# Shaping a nanobody against a Comamonas ORF-3 family protein

The target is a plasmid pRiA4b ORF-3 family protein from Comamonas, or possibly one domain of it.

Target sequence: MPPSVSRCAYQLHVQLQGTTPAVWRRLVVAERTSLAQLHRIVQTVLGWHQPQPYCFEIAGQRYGQPNPDDPNDPTMDARRYTLGQLQQHGPVPMAHSVGGGEGVALLRIRVEAVQPLTALLVIPDCLDGRHQPDGSAFDIAAARLRVQALQAQPQKAGECLI

Starting nanobody: EVQLVESGGGLVQPGGSLRLSCAASGFTFSSAILAWFRQAPGKEREGVSGIFIDFGIKYYADSVKGRFTISSDNAKNTVYLQMNSLRPEDTAVYYCARSKANTDLEDLPKTVDYWGKGTLVTVSS

Here is the predicted structure of the unmutated complex.
Amino acid sequence: MPPSVSRCAYQLHVQLQGTTPAVWRRLVVAERTSLAQLHRIVQTVLGWHQPQPYCFEIAGQRYGQPNPDDPNDPTMDARRYTLGQLQQHGPVPMAHSVGGGEGVALLRIRVEAVQPLTALLVIPDCLDGRHQPDGSAFDIAAARLRVQALQAQPQKAGECLI
Amino acid sequence: EVQLVESGGGLVQPGGSLRLSCAASGFTFSSAILAWFRQAPGKEREGVSGIFIDFGIKYYADSVKGRFTISSDNAKNTVYLQMNSLRPEDTAVYYCARSKANTDLEDLPKTVDYWGKGTLVTVSS
């Protein structure tokens, strides 16, 4: 029998720092989701539609939008790193910041579970959440539609966990 | 340059209402985090509420939830704090402040880079 190649999905908990009431989302995304795609999914599920500078800090490394004119910029390109690559040795918490100049919105993202992709699993998806950033009630049905409309960048056929 | 000017304080009876204003200038208003703090006599300054306009983020201390509402008028570069159902323990000097990052209200003073001069609110019979 030829070996079966499966893709993995990550269940993520995303929490906006400092809010009361607590603002959080539970997402399912493909392991080949880049950090740039994750940023867009997170913005969408929080109702943030304007392009913004952003950064991730993961295990002491910074990922974002490196300045091509600064060869000393230590920022890794978020388009080139996937969740699978960054979480391959077990869950590592991710700090995410959005905005710049005057102030930033801070989020924490953690992997809650890793599961095989199946034909029944919708990707990307929002599974659960509480509150909007302004404290009003969260409309999960609307969030699911917007998130599901965001297709992950094309993934290589048949690759998973490698 | 950076200016935060509070107004709207005064004396009010318990159960009454006041609306505080913070007129801001010298920076890009909608991309900043603005917050209300208060300091009662003999107490530490504490966070009350905050707003991050570009992201639609709002914060409230547990002690004021359901009674206070933060809002903004971007055309006037002004943040408001609507204070309803006021209690004697709400008596304090209220300060407008600008923060560099959203964080827990307990930690928010650590990220403040400008404080207004304050406006006094007295809730008394």

Numbering runs sequentially along each chain and follows no antibody scheme. The site on the target combines strand residues, including Leu16, Val98 and Val104 to Leu106, with loops bearing Gln17 to Thr20, Trp48, Gln50, Gln52, Glu102, Pro133 and Asp134. The nanobody meets it mainly through three binding loops, CDR1, CDR2 and CDR3.

All structures here are computer models, and all binding effects are predicted from them rather than measured. Each candidate carries mutations in the nanobody and is compared with the parent, the best design so far.

## CDR2 and CDR3 along the target's strands

With Phe52Tyr and Phe55Arg, the first candidate likely ranks far below the starting design as a binder. In the parent, Phe52 lies against target Gly103, Val104 and Ala105, while Phe55 covers a patch including target Trp48 and Val98. A hydroxyl and a charge may be costly to bury on these largely nonpolar surfaces, but the candidate cannot be placed reliably enough to tell.

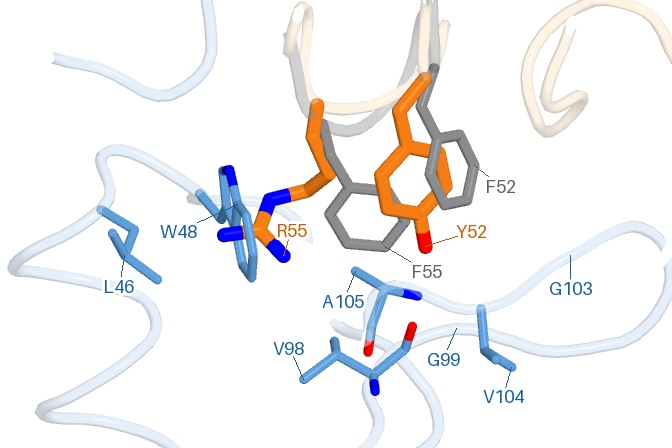
Phe52Tyr and Phe55Arg are overlaid on the parent's pose near target Trp48, Val98 and Val104, with old side chains gray, new ones orange and target residues blue. Only one of the repeated predictions is pictured each time, with dashes for its possible hydrogen bonds; the text counts only contacts that most of the models share.

The candidate bearing Ile57Leu, Asn102Phe and Glu106Ser is predicted to stick less well than the parent. Leu57 keeps isoleucine's contacts with target Leu16 and Pro133 but loses target Trp48. Phe102 rests on target Gly18 and Thr19, yet its ring cannot replace asparagine's hydrogen bond to the backbone of target Gln17. Either loss could matter, whereas binder position 106 makes no lasting contact in either form.

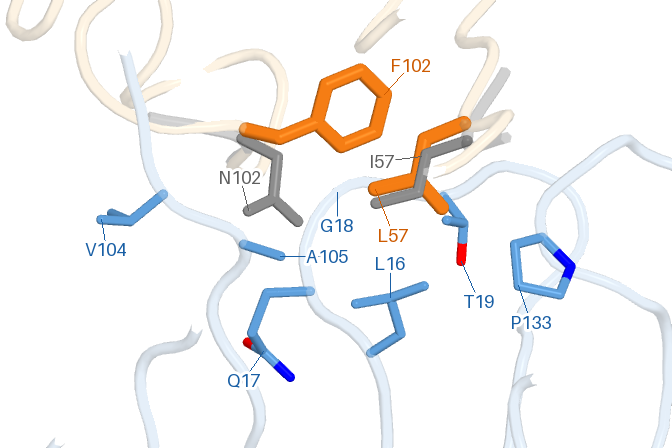
Asn102Phe and Ile57Leu appear with target Leu16, Gln17, Gly18 and Pro133.

For Phe55Leu, Ser99Pro and Asn102Trp, the predicted consequence is much stronger binding. Trp102 gives up asparagine's bond to target Gln17, bonds instead to the backbone of target Gly18, and presses against that residue and target Ala105. Its indole offers both a broad surface and a hydrogen-bond donor, which may suit this exposed backbone.

The smaller Leu55 retains target Trp48 and Gln52, and Pro99, like serine, only grazes target Glu102. Proline may stiffen CDR3, where Lys100 gains a salt bridge to that glutamate. The contributions cannot be separated, and all three mutations pass into the new parent.

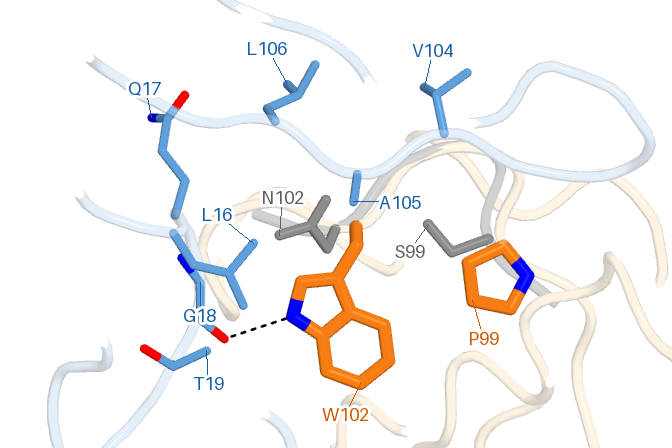
Asn102Trp and Ser99Pro are shown with target Leu16 to Thr19 and Val104 to Leu106.

## The flanks of CDR2

With Phe27Leu, Gly56Leu and Tyr59Phe, the candidate is expected to fall far below the parent. No dependable binding arrangement emerges. In the parent, Phe27 touches target Glu102, Tyr59 brushes target Thr20, and Gly56 forms a backbone hydrogen bond with target Asp134. Glycine permits backbone angles that leucine resists, offering one possible explanation.

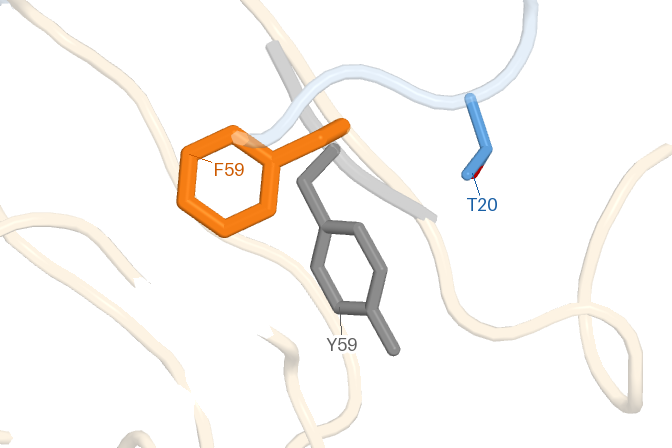
Tyr59Phe is overlaid on the parent's pose beside target Thr20.

The nanobody bearing Phe52Trp and Asp54Ser is predicted to hold the target far more weakly. The parent's Asp54 scarcely reaches target Gln52, whereas Phe52 fits against target Gly103 to Ala105. Tryptophan may be too bulky there, although the candidate's placement is too uncertain to show a clash.

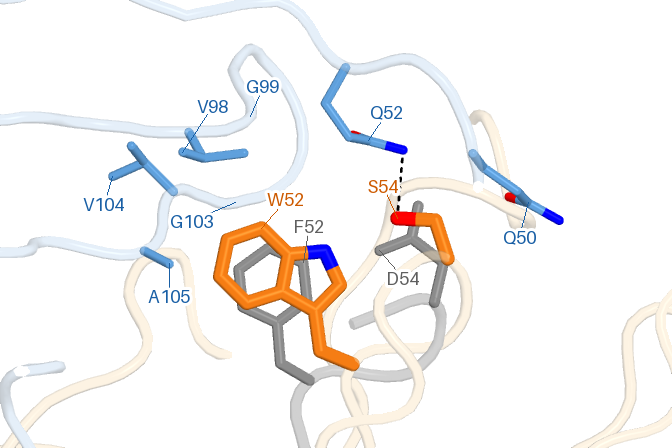
Phe52Trp and Asp54Ser appear with target Gln50, Gln52 and Gly103 to Ala105.

For Tyr59Thr and Arg98Asn, computed binding worsens greatly. Thr59 gains a hydrogen bond to the backbone of target Gly18, but the short, neutral Asn98 loses arginine's salt bridge to target Glu102. Binder Ser31 also loses its backbone bond to target Gly103. The missing charge pair plausibly outweighs the new bond, and the parent stands.

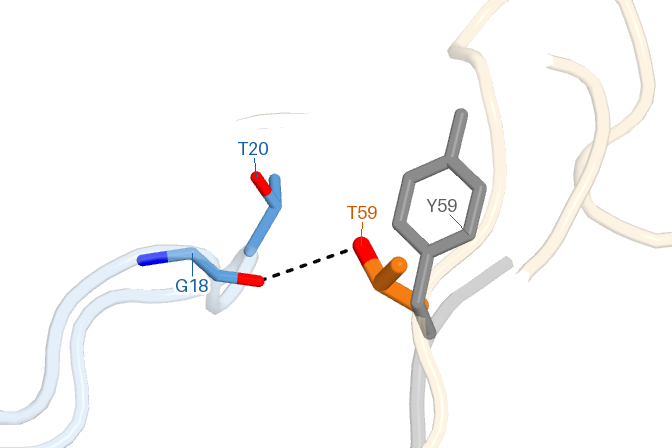
Tyr59Thr is shown beside target Gly18 and Thr20.

## Around target Leu106, Glu102 and Gln50

With Ala101Val alone, the candidate likely ranks above the parent as a binder. Alanine at this CDR3 position hardly touches target Val104, while valine reaches target Leu106. Binder Leu55 also picks up contact with target Val98. The two extra methyl groups probably help by burying more nonpolar surface, and Val101 is carried forward.

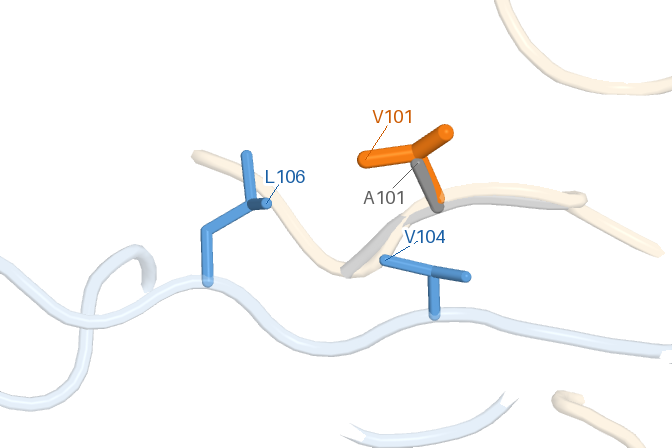
Ala101Val appears with target Val104 and Leu106.

The candidate bearing Ser31Lys and Asp54Lys is predicted to stick better than the parent. Where aspartate made only glancing contact, Lys54 hydrogen-bonds to target Gln50 and lies along target Gln52. In CDR1, Lys31 touches target Glu102 but lacks serine's backbone bond to target Gly103, while Thr28 gains a hydrogen bond to that glutamate. Longer reach and added positive charge may both help, and the two lysines join the parent.

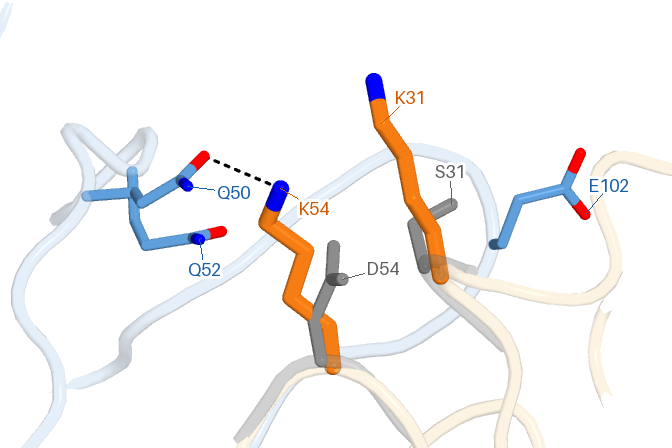
Ser31Lys and Asp54Lys are shown with target Gln50, Gln52 and Glu102.

## The patch around target Trp48 and Ala105

For Leu55Gly, the predicted consequence is a large loss of binding. Leu55 nestles against target Trp48 and Gln52, and its backbone hydrogen-bonds to that tryptophan. Glycine loses the bond and merely skims the surface. This single mutation suggests that the side chain both fills space and holds the backbone in position.

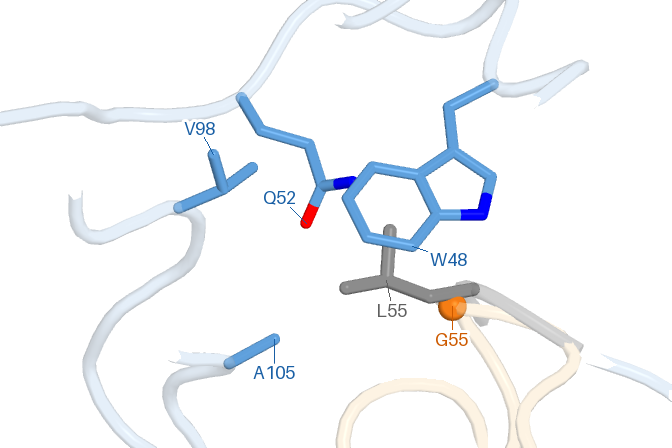
Leu55Gly appears among target Trp48, Gln52, Val98 and Ala105.

With Lys54Arg, Lys58Thr and Trp102Tyr, the candidate is expected to rank far below the parent. Arg54 preserves the bond to target Gln50, and Thr58 preserves the backbone pairing with target Pro133. Tyr102, however, keeps only its backbone bond to target Val104, shedding tryptophan's contacts with target Gln17, Gly18, Ala105 and Leu106. That makes it the likeliest cause, though it is not tested alone.

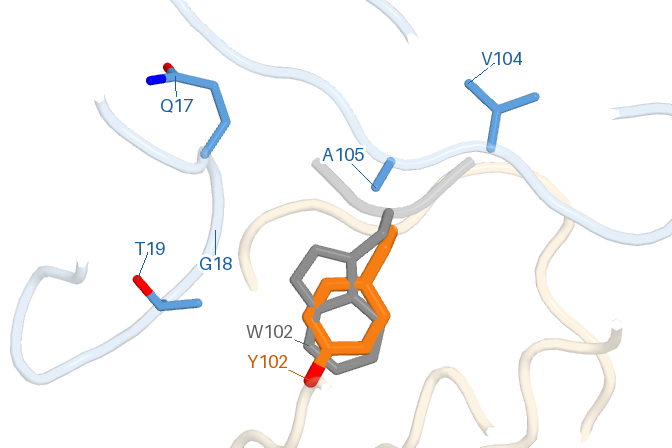
Trp102Tyr is shown with target Gln17, Gly18, Val104 and Ala105.

The nanobody bearing Phe52Gly and Lys54Leu is modelled as binding far worse than the parent. Glycine removes the ring that covers target Gly103 to Ala105, and leucine's side chain cannot hydrogen-bond to target Gln50. Both losses may contribute, but there is no trustworthy complex to inspect.

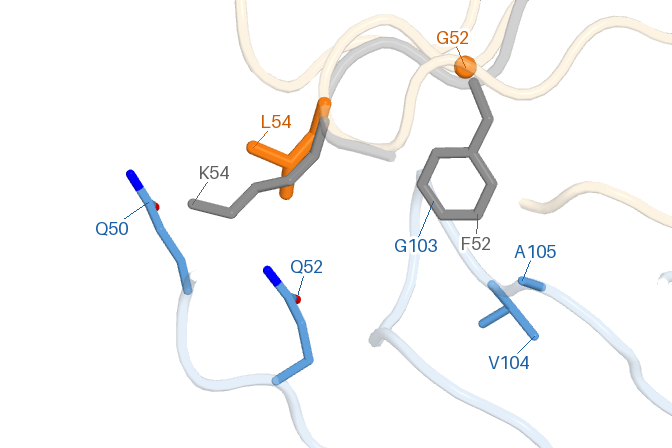
Phe52Gly and Lys54Leu appear with target Gln50, Gln52 and Gly103 to Ala105.

For Leu55Ile, predicted binding worsens sharply. Isoleucine keeps leucine's contacts with target Trp48 and Gln52 and adds target Val98, so local contacts do not explain the result. Elsewhere, Lys54 loses its hydrogen bond to target Gln50, and Thr28 loses its bonds to target Glu102. Branching closer to the backbone may shift how the nanobody sits. The parent keeps leucine.

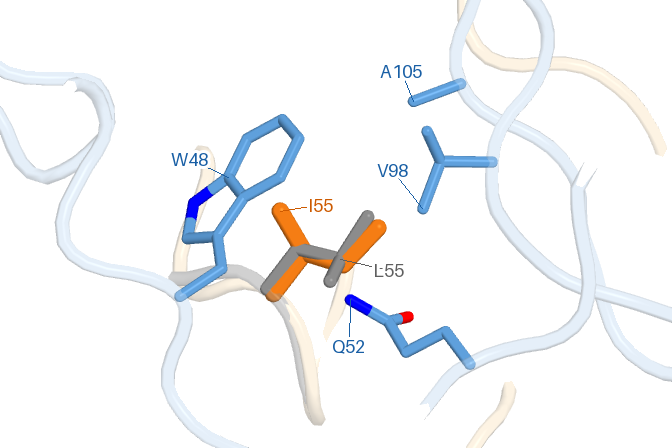
Leu55Ile is shown among target Trp48, Gln52, Val98 and Ala105.

## Contacts with the target's loops

With Ile33Thr, Gly56Asp and Arg98Lys, the candidate's predicted binding falls far below the parent's. Its position on the target is unresolved. In the parent, Ile33 touches target Gly103, Gly56 pairs with target Asp134, and Arg98 forms a salt bridge with target Glu102. Asp56 could repel the target's aspartate or strain the loop, but any of the three mutations may be responsible.

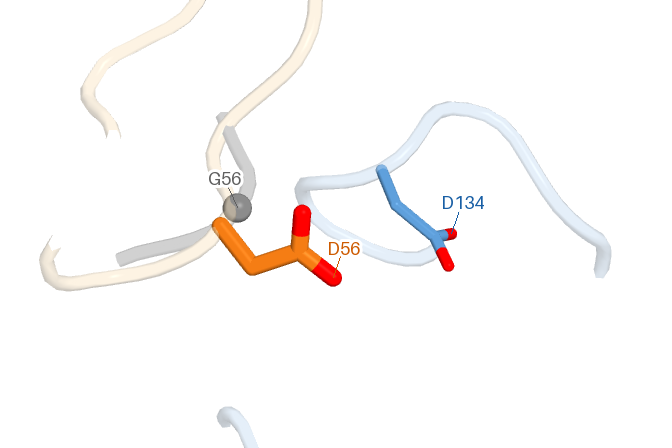
Gly56Asp appears beside target Asp134.

The candidate bearing Thr28Asn and Tyr59Asn is expected to stick about as well as the parent, which is retained. Asn28 loses threonine's hydrogen bonds to target Glu102, and Lys100 loses its salt bridge there. Asn59 gains a bond to the backbone of target Gly18, perhaps compensating. Tyr59 thus seems replaceable, which points toward Arg98Asn as the costlier half of the earlier pair with Tyr59Thr.

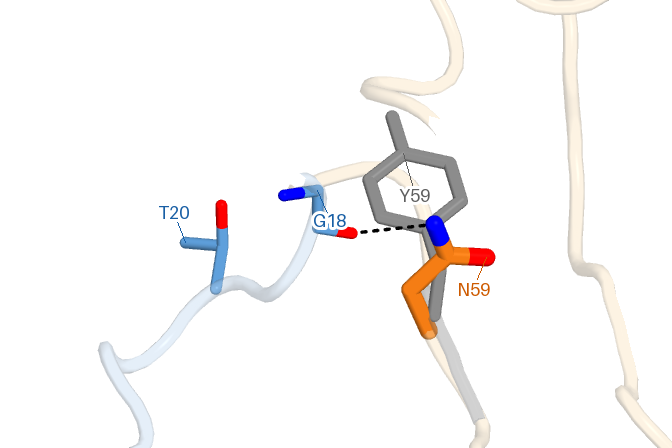
Tyr59Asn is shown with target Gly18 and Thr20.

For Lys31Asn, Leu55Tyr and Trp102Gln, computed binding drops steeply. Asn31 still touches target Glu102, though without a charge. Tyr55 adds a hydrogen bond to target Gln52, while Lys54 switches its bond from target Gln50 to that same residue. Gln102 bonds to target Gly18 and Val104 but loses target Gln17, Ala105 and Leu106, suggesting that a donor without the broad ring is a poor substitute.

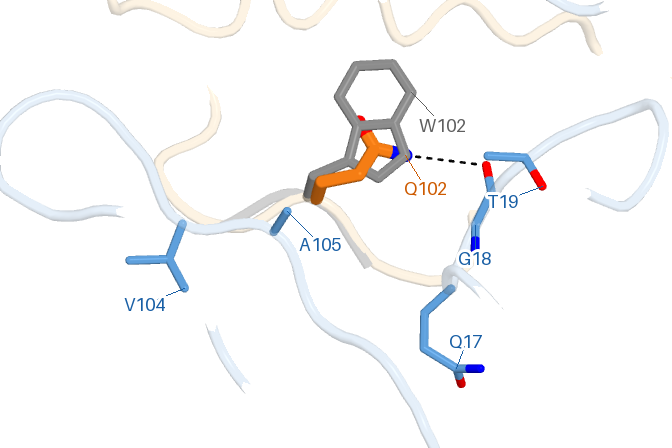
Trp102Gln appears with target Gln17, Gly18, Val104 and Ala105.

With Ile57Arg, the candidate likely ranks far below the parent as a binder. The parent's Ile57 sits among target Leu16, Trp48 and Pro133. Arginine yields no convincing bound arrangement, probably because a long, charged side chain is hard to accommodate in this hydrophobic cluster.

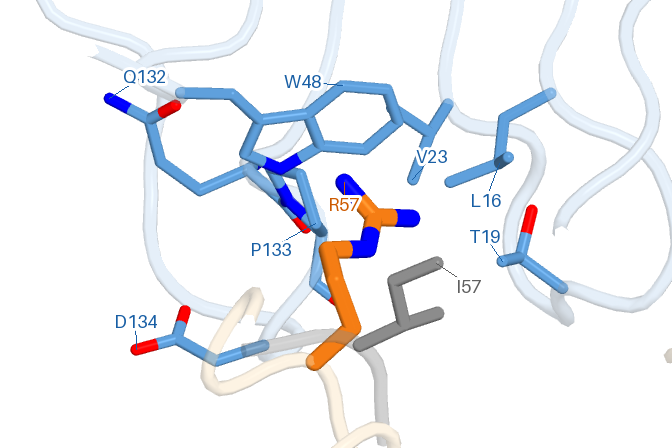
Ile57Arg is overlaid on the parent's pose near target Leu16, Trp48 and Pro133.

The nanobody bearing Lys54Ile, Gly56Asn and Val101Glu is predicted to stick far less well than the parent. These mutations remove the donor to target Gln50, replace the flexible glycine beside target Asp134, and put a charge where valine meets target Leu106. Each could hurt, and the modelled complex is too uncertain to distinguish them.

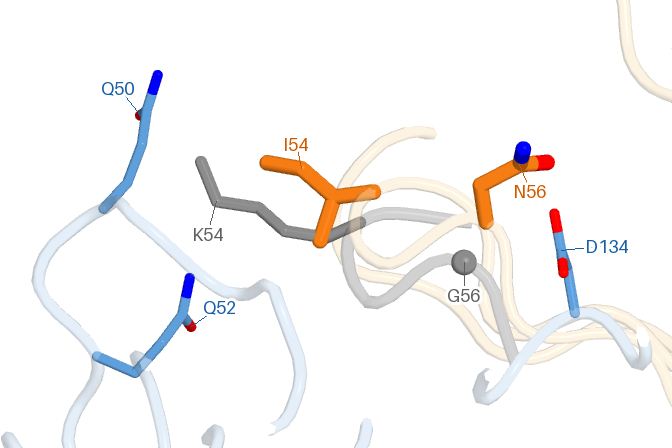
Lys54Ile and Gly56Asn are overlaid on the parent's pose near target Gln50, Gln52 and Asp134.

## The whole interface

The best design combines Ser31Lys, Asp54Lys, Phe55Leu, Ser99Pro, Ala101Val and Asn102Trp. It is predicted to bind far better than the starting nanobody, and its interface is modelled with confidence.

Final sequence: EVQLVESGGGLVQPGGSLRLSCAASGFTFSKAILAWFRQAPGKEREGVSGIFIKLGIKYYADSVKGRFTISSDNAKNTVYLQMNSLRPEDTAVYYCARPKVWTDLEDLPKTVDYWGKGTLVTVSS

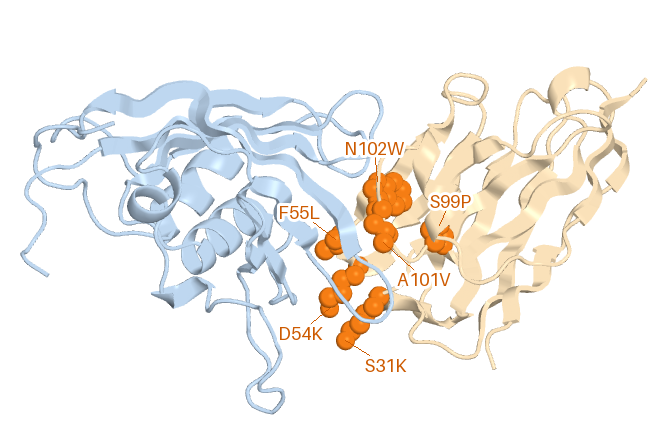
The final complex shows the target in pale blue, the binder in pale orange and the mutated side chains as orange spheres.

The predictions favor a closely fitted, nonpolar CDR2: Phe52 against target Gly103 to Ala105, Leu55 against target Trp48, and Ile57 among target Leu16, Trp48 and Pro133. Beside them, Gly56 and Lys58 supply backbone hydrogen bonds, and Lys54 offers a long donor to target Gln50. In CDR3, they favor a small hydrophobic side chain, Val101, against target Leu106, and Trp102 for combined packing and hydrogen bonding. Positive residues at binder positions 31, 98 and 100 complement target Glu102, while positions 28 and 59 appear more tolerant.

The clearest changes to avoid, each predicted to be costly alone, are glycine or isoleucine at binder position 55 and arginine at 57. Combined mutations argue more tentatively against replacing the binder's Phe52, Gly56, Arg98 or Trp102, even with a chemically similar residue.